# Side-chain replacements in a nanobody against Thiamine S protein

The target was Thiamine S protein from Chitinophagaceae.

Target sequence: MPVQVIVFGQLTDILGHQPITMDDAPDTGTLIKELNQRYPALEKAPYIIAVDKTIVNGNVLLTGNNTVALLPPFAGG

Starting nanobody, numbered sequentially along the chain: EVQLVESGGGLVQPGGSLTLSCAASGFTVSSNDMAWYRQAPGKKRELVAGIVDIDFGQYMDSVKGRFTISRDNAKNSVYLQMNSLRAEDTAVYYCATRIPDPDNPDDPNAYIDLWGQGTLVTVSS

The two are predicted to dock like this:
């Protein structure tokens, strides 16, 4: 089942403005690994991950038809 | 100057509701990603909700379905609607954003974090 990846803010300079469809990503860790392989500059960028509008920490399972958002940090500490 | 001012906090019983407001001045909320953070006594500050465009809110898992972030561009304000409040929601709530650094106009990557003073929400029976 495909997963849609959308990006916001300055991350569009790395991944573009169009949604990216990713197949065969069973979790966010695998998804990020595959994105880093396609877009090496992503490894250097700070971002927050949300799955279906839920901010996630660590590795979470993807069950297909998820929307994964990569967001710039809103504010830092 | 630039400023964020939170309001709407108070004492509420479990299961109750509150609406927090964040009024911005010196910049526009429509041009900036906006967020609510909270800090409970003895705990680190945590991201509660963020909004990155007109309709795209993101939430920490424990508040999803109970809290809603929104903005009103005409009032230059951001809101956090909090429903079904629980004791663990007790915290000081902060509105926050990142704006371009006015002291470094030649650096397109220079930003400063802008925080309000906070508004206390206490959920207690």
């Amino acid at each position: 089942m495909p997963v849609q990846v959308i990006v916001f803010g300055q991350l569009t300079d790395i991944l573009g403005h169009q949604p990216i469809t990713m197949d065969d990503a069973p979790d966010t860790g695998t998804l990020i690994k595959e994105l880093n392989q396609r877009y090496p500059a992503l490894e250097k960028a700070p971002y927050i991950i949300a799955v279906d509008k839920t901010i996630v920490n660590g590795n979470v399972l993807l069950t297909g038809n998820n929307t994964v958002a990569l967001l710039p940090p809103f504010a830092g500490g | 100057e630039v400023q964020l001012v939170e309001s709407g906090g108070g004492l509420v019983q479990p299961g109750g509701s509150l609406t927090l407001s964040c009024a911005a001045s010196g910049f526009t909320v429509s041009s900036n990603d906006m967020a609510w953070y909270r800090q409970a006594p003895g705990k680190k500050r945590e991201l509660v909700a963020g909004i990155v465009d007109i309709d795209f809110g993101q939430y920490m898992d424990s508040v999803k379905g109970r809290f809603t972030i929104s903005r009103d561009n005409a009032k230059n304000s951001v809101y956090l609607q909090m429903n079904s409040l629980r004791a663990e929601d007790t915290a000081v709530y902060y509105c926050a954003t990142r704006i371009p650094d006015p002291d470094n106009p030649d650096d397109p990557n220079a930003y400063i974090d802008l925080w309000g003073q906070g508004t206390l929400v206490t959920v207690s029976s």

All structures and effects on binding were computed by a predictive model, and none was measured in the laboratory.

## CDR3 and the target's C-terminal tail

The replacement of binder aspartate 113 to serine was evaluated for its effect on binding, and the prediction was favorable. In CDR3, the aspartate had rested against target Ala75 and hydrogen-bonded to the backbone of Gly76. Serine kept that bond without the packing, while binder Arg98 gained a hydrogen bond to the backbone of target Pro73 and contact with Phe74. Farther away, binder Lys64 stopped packing against target Thr54. A smaller, uncharged neighbor may have freed Arg98 to settle against the tail. This variant became the template, the design on which further replacements were made.

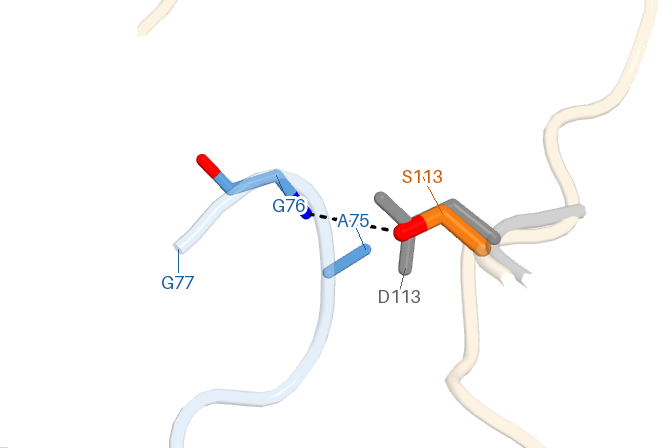
Binder aspartate 113 to serine, with the old side chain in gray, the new one in orange, and target Ala75, Gly76 and Gly77 in blue. Only one of the repeated predictions is pictured each time, with dashes for its possible hydrogen bonds; the text counts only contacts that most of the models share.

The predicted result for binder arginine 98 to tyrosine was a large loss of binding. The arginine had lain along target Pro73, Phe74 and Ala75, hydrogen-bonding to the Pro73 backbone and pairing its own backbone with that of Phe74. With tyrosine, the nanobody could not be placed reliably on the target. A rigid ring was probably a poor substitute for a flexible hydrogen-bond donor, and Arg98 was retained.

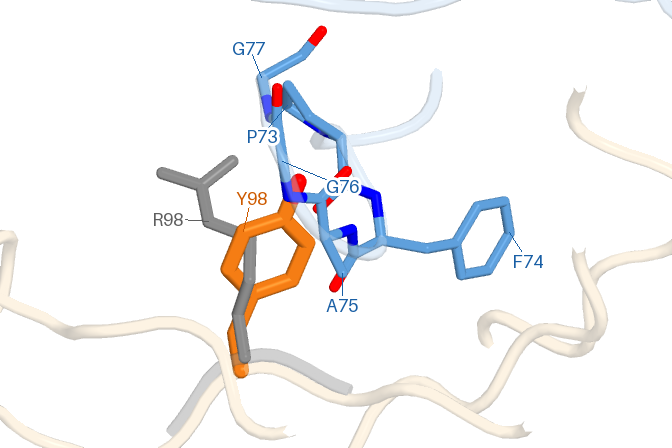
Binder arginine 98 to tyrosine, overlaid on the template's pose beside target Pro73 through Gly77.

## CDR2 and CDR1 near target Ile55 and Phe74

Changing binder tyrosine 59 to threonine was predicted to strongly disfavor complex formation. This CDR2 residue had made backbone-to-backbone hydrogen bonds with target Lys53 and Ile55, whereas the variant gave no dependable arrangement of the complex. Since threonine has the same backbone groups, the tyrosine side chain may have served to hold the segment in position. The template was unchanged.

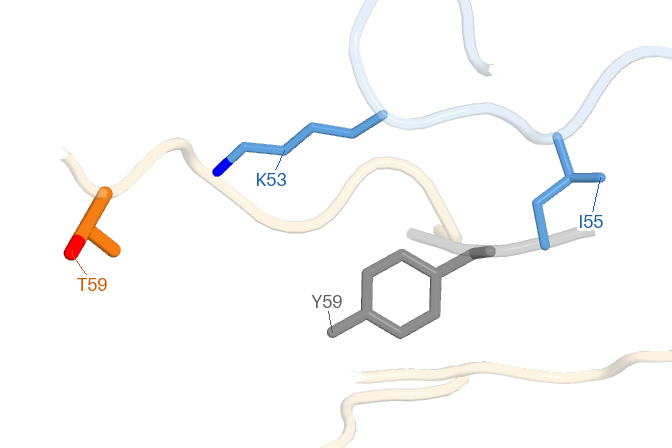
Binder tyrosine 59 to threonine, overlaid on the template's pose beside target Lys53 and Ile55.

Following the change of binder aspartate 33 to tyrosine, the nanobody was expected to bind much more weakly. The short CDR1 aspartate had sat against target Phe74. Although two aromatic rings can pack well together, no trustworthy complex emerged, which suggested that this site could not accommodate the added bulk. The variant was set aside.

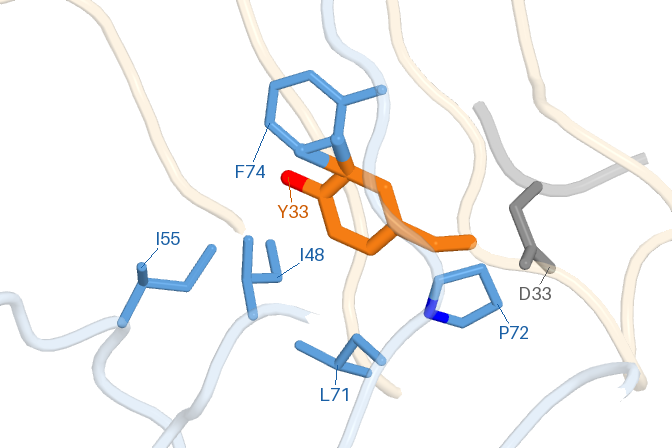
Binder aspartate 33 to tyrosine, with target Ile48, Ile55, Leu71, Pro72 and Phe74.

Binder aspartate 33 to methionine was assessed next, and the computed effect was strongly unfavorable. The aspartate's contact with target Phe74 gave way to a placement too uncertain to interpret. Methionine is flexible and often packs well against rings, so rigidity alone seemed unlikely to explain the tyrosine result. Greater length or the missing carboxylate could account for both, and Asp33 stayed.

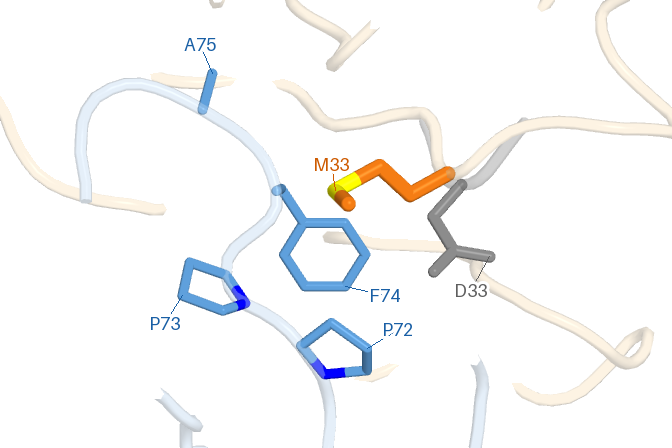
Binder aspartate 33 to methionine, overlaid on the template's pose beside target Pro72 through Ala75.

For binder aspartate 33 to asparagine, the binding prediction was a loss, though a milder one. Asparagine, similar in shape but uncharged, still met target Phe74, but binder Arg98 lost its hydrogen bond to the backbone of target Pro73. The negative charge at position 33 may therefore have helped to orient the arginine. The template kept its aspartate.

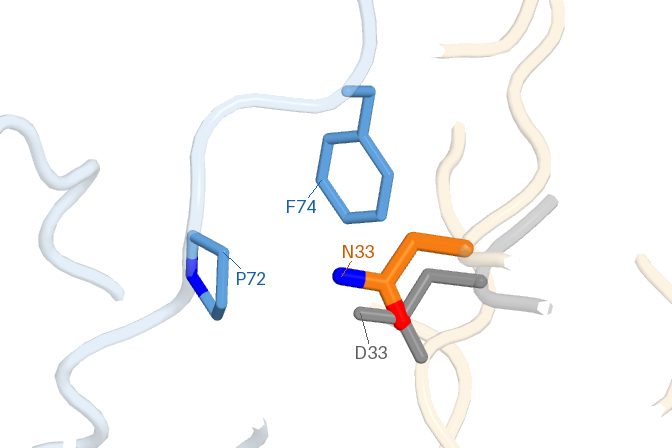
Binder aspartate 33 to asparagine, with target Pro72 and Phe74.

Changing binder glycine 57 to alanine was predicted to strongly favor complex formation. Both residues only grazed target Lys53, and the contact gained elsewhere, between binder framework Leu47 and target Ile48, hardly explained so large an effect. Alanine restricts backbone motion more than glycine does, so it may have steadied CDR2 between Phe56 and Gln58, which both lay against the target. This variant, carrying Ala57 and Ser113, became the template.

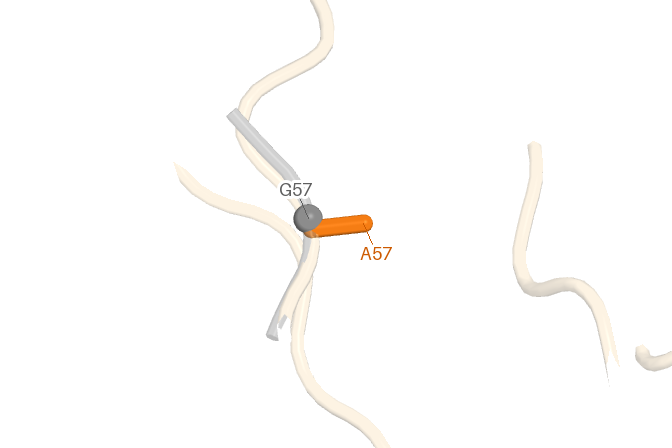
Binder glycine 57 to alanine, with no target residue close enough to be drawn.

## The target's tail and adjoining strands

After binder arginine 98 to tyrosine was repeated on the new template, the nanobody was again expected to bind much more weakly. The arginine had held the same contacts with target Pro73, Phe74 and Ala75 as before, and tyrosine again left the docking unresolved. The gain in CDR2 apparently could not make up for this part of CDR3, so Arg98 remained.

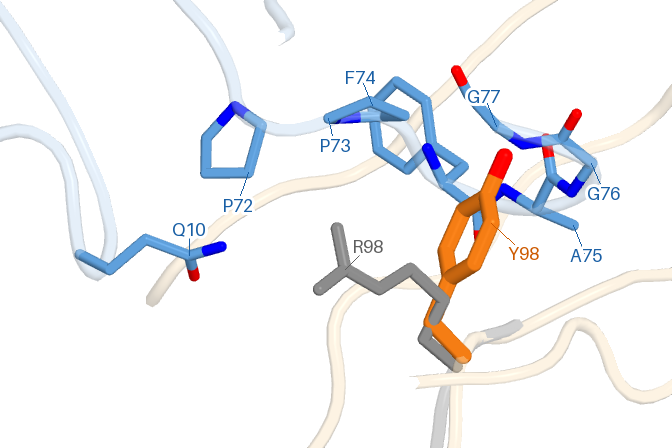
Binder arginine 98 to tyrosine, overlaid on the template's pose beside target Gln10 and Pro72 through Gly77.

Binder glutamine 58 to phenylalanine was evaluated, and its predicted effect was about neutral. The CDR2 glutamine had occupied a largely nonpolar patch formed by target Ala50, Lys53, Ile55 and Leu71. Phenylalanine gave up Ala50 and reached Phe74. Around it, binder Tyr37 gained contact with target Phe74 but lost its hydrogen bond to Ala75, while binder Leu47 lost its packing and Arg98 its backbone bond with that same phenylalanine. These disturbances may have canceled the benefit of added nonpolar surface. The replacement was not carried forward.

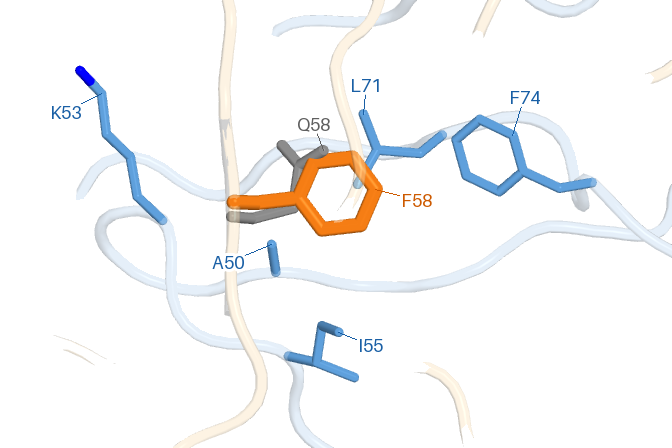
Binder glutamine 58 to phenylalanine, with target Ala50, Lys53, Ile55, Leu71 and Phe74.

The computed result for binder aspartate 33 to leucine was a large loss of binding. Where aspartate had touched target Phe74, leucine yielded no credible complex. Leucine branches at the same carbon as aspartate but is bulkier and nonpolar. Together with the earlier variants, this pointed to a preference for a small polar residue, ideally acidic, and Asp33 was kept.

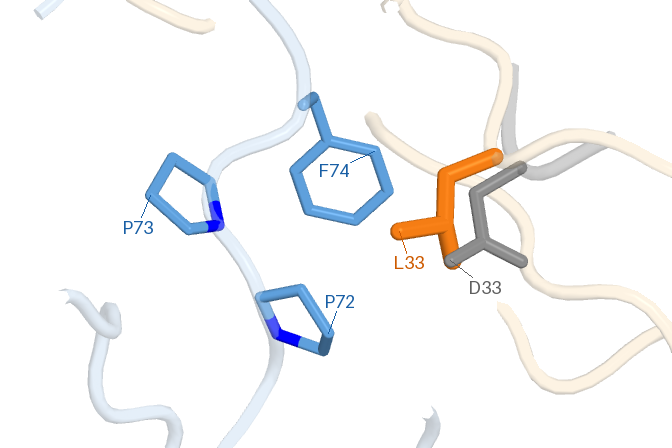
Binder aspartate 33 to leucine, with target Pro72, Pro73 and Phe74.

Changing binder glutamine 58 to leucine was predicted to favor complex formation. Leucine preserved the contacts with target Ala50, Lys53, Ile55 and Leu71 and added Phe74, although binder Val52 no longer reached target Leu71. Unlike phenylalanine, it left the hydrogen bonds to the tail intact. A compact aliphatic group probably matched the nonpolar patch without crowding its neighbors. Leu58 joined Ala57 and Ser113 in the template.

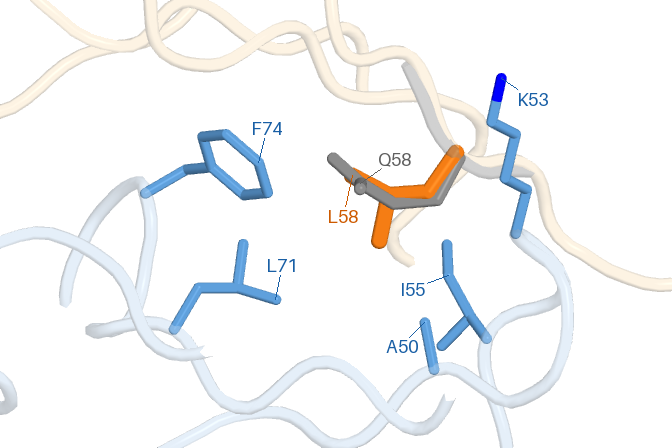
Binder glutamine 58 to leucine, with target Ala50, Lys53, Ile55, Leu71 and Phe74.

Following the change of binder phenylalanine 56 to glutamate, the nanobody was expected to bind more weakly. The CDR2 ring had covered target Ile6, Phe8 and Ala69 on the strands, as well as Lys53. Glutamate exchanged all of this for a salt bridge with Lys53. Binder Tyr37 also lost its hydrogen bond to target Ala75, and binder Leu58 its contact with target Phe74. The ion pair seemingly did not repay the loss of hydrophobic packing, and Phe56 was retained.

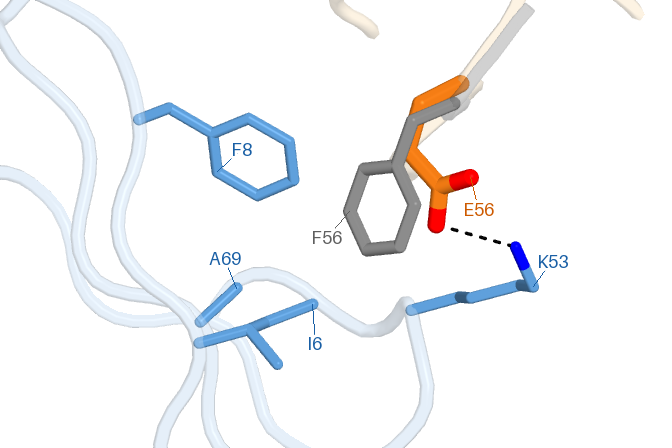
Binder phenylalanine 56 to glutamate, with target Ile6, Phe8, Lys53 and Ala69.

Binder isoleucine 51 to glycine was examined, and the prediction was unfavorable. Neither residue made more than glancing contact with target Phe74. Elsewhere in CDR2, Val52 and Phe56 gained contact with target Leu71, while binder Leu58 lost target Ala50. The isoleucine may have supported the loop from within the nanobody, a role that glycine could not fill. The template stayed as it was.

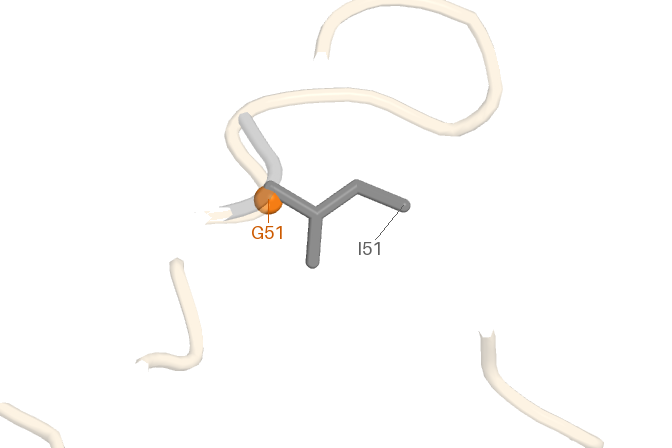
Binder isoleucine 51 to glycine, with no target residue near enough to be shown.

For binder leucine 58 to tyrosine, the predicted outcome was a loss of binding. Tyrosine kept target Lys53, Ile55 and Leu71 and reached Ile48, but gave up Ala50 and Phe74. Target Phe74 also lost its packing with binder Leu47 and Val52 and its backbone bond with Arg98. New contacts, from binder Tyr37 to target Phe74 and from binder Val52 and Phe56 to target Leu71, apparently did not compensate. As with phenylalanine, the ring seemed to unsettle the tail, and Leu58 was kept.

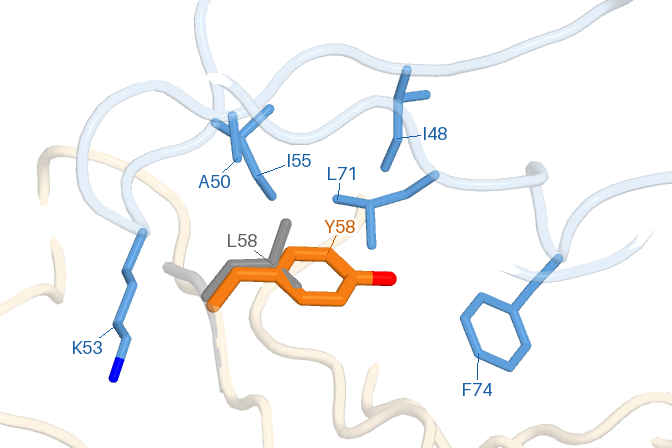
Binder leucine 58 to tyrosine, with target Ile48, Ala50, Lys53, Ile55, Leu71 and Phe74.

## CDR1 positions 35 and 31

Changing binder alanine 35 to isoleucine was predicted to strongly disfavor complex formation. Both side chains touched target Phe74, but with isoleucine, binder Leu58 lost target Ala50 and Phe74, and binder Arg98 lost its backbone bond to the latter. Binder Val52 regained target Leu71. The small alanine probably left room for the target's ring, which a branched side chain displaced. Ala35 remained in the template.

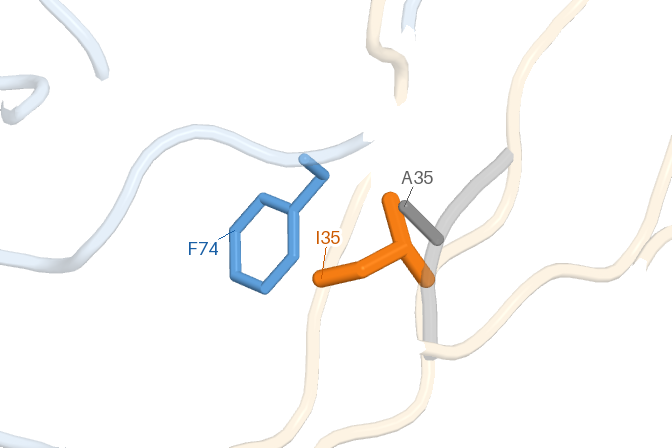
Binder alanine 35 to isoleucine, with target Phe74.

After the change of binder serine 31 to aspartate, the nanobody was expected to bind about as strongly as before. Neither residue made a persistent contact with the target, so the added charge presumably lay outside the interface. The replacement was not adopted.

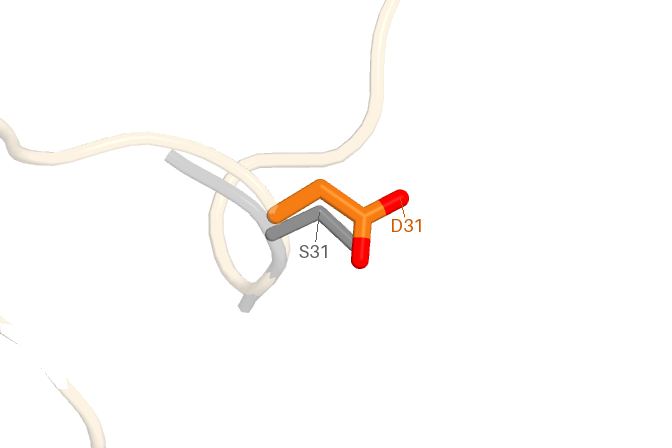
Binder serine 31 to aspartate, with no target residue within drawing range.

## CDR2 along the target loop from Asp52 to Ile55

Binder tyrosine 59 to aspartate was evaluated, and the computed effect was strongly unfavorable. The backbone bonds to target Lys53 and Ile55 survived, but binder Lys64 lost its hydrogen bonds to target Thr54 and the Asp52 backbone, and binder Leu58 lost target Ala50. Binder Val52 and Met60 gained contact with target Leu71 and Ile55, respectively. The new carboxylate might have diverted Lys64, but neutral threonine had also fared badly, making lost support from the ring the simpler inference. Tyr59 was retained.

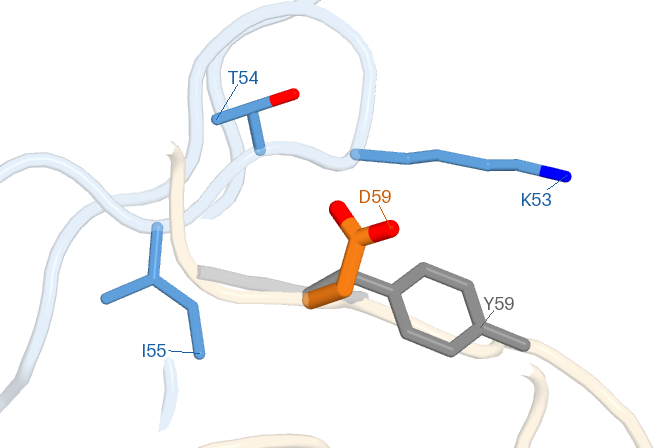
Binder tyrosine 59 to aspartate, with target Lys53, Thr54 and Ile55.

The binding prediction for binder leucine 58 to tryptophan was a large loss. Tryptophan kept target Ala50, Lys53, Ile55 and Leu71, lost Phe74, and extended to Phe8 and Ala69. Binder Phe56 in turn lost contact with target Lys53 and Ala69. The indole thus appeared to compete with its neighbor for surface that was already covered, and the variant was set aside.

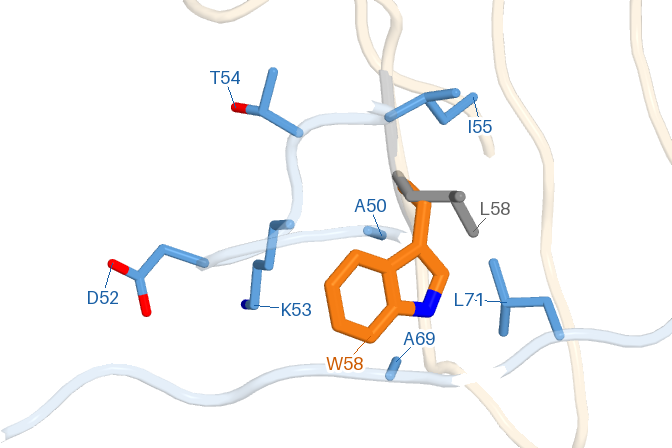
Binder leucine 58 to tryptophan, with target Ala50, Asp52 through Ile55, Ala69 and Leu71.

## The whole interface

The best design combined glycine 57 to alanine, glutamine 58 to leucine and aspartate 113 to serine. It was predicted to bind far better than the starting nanobody, and its interface was modeled with confidence.

Final sequence: EVQLVESGGGLVQPGGSLTLSCAASGFTVSSNDMAWYRQAPGKKRELVAGIVDIDFALYMDSVKGRFTISRDNAKNSVYLQMNSLRAEDTAVYYCATRIPDPDNPDDPNAYISLWGQGTLVTVSS

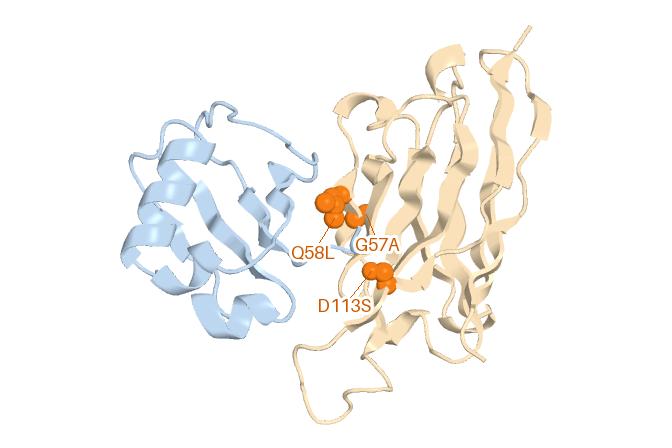
The whole final complex, with the target in pale blue, the binder in pale orange, and the side chains of binder Ala57, Leu58 and Ser113 as orange spheres.

The predictions favored a binder that covered the target's nonpolar strands while hydrogen-bonding to the adjacent loop and tail. On the strands, this meant an aromatic ring at binder position 56, over target Ile6, Phe8 and Ala69, and a medium-sized aliphatic residue at 58, against target Ala50 and Leu71. Along the loop, binder Tyr59 paired with the backbone of target Lys53 and Ile55, and binder Lys64 bonded to target Asp52 and Thr54. Binder Ile51, Ala57 and the ring of Tyr59 were also preferred, probably because they maintained the shape of CDR2.

At the tail, target Phe74 was best accommodated by an acidic Asp33, a small Ala35 and a long, flexible Arg98 in the binder, with a small neutral Ser113 bonding to target Gly76. Binder framework residues Tyr37, Leu47 and Trp115 also contacted the tail but were never varied. The predictions argued against bulky or nonpolar residues at binder position 33, added bulk at 35, glycine at 51 or 57, an acid at 56, rings in place of leucine at 58, short polar residues at 59, and tyrosine at 98.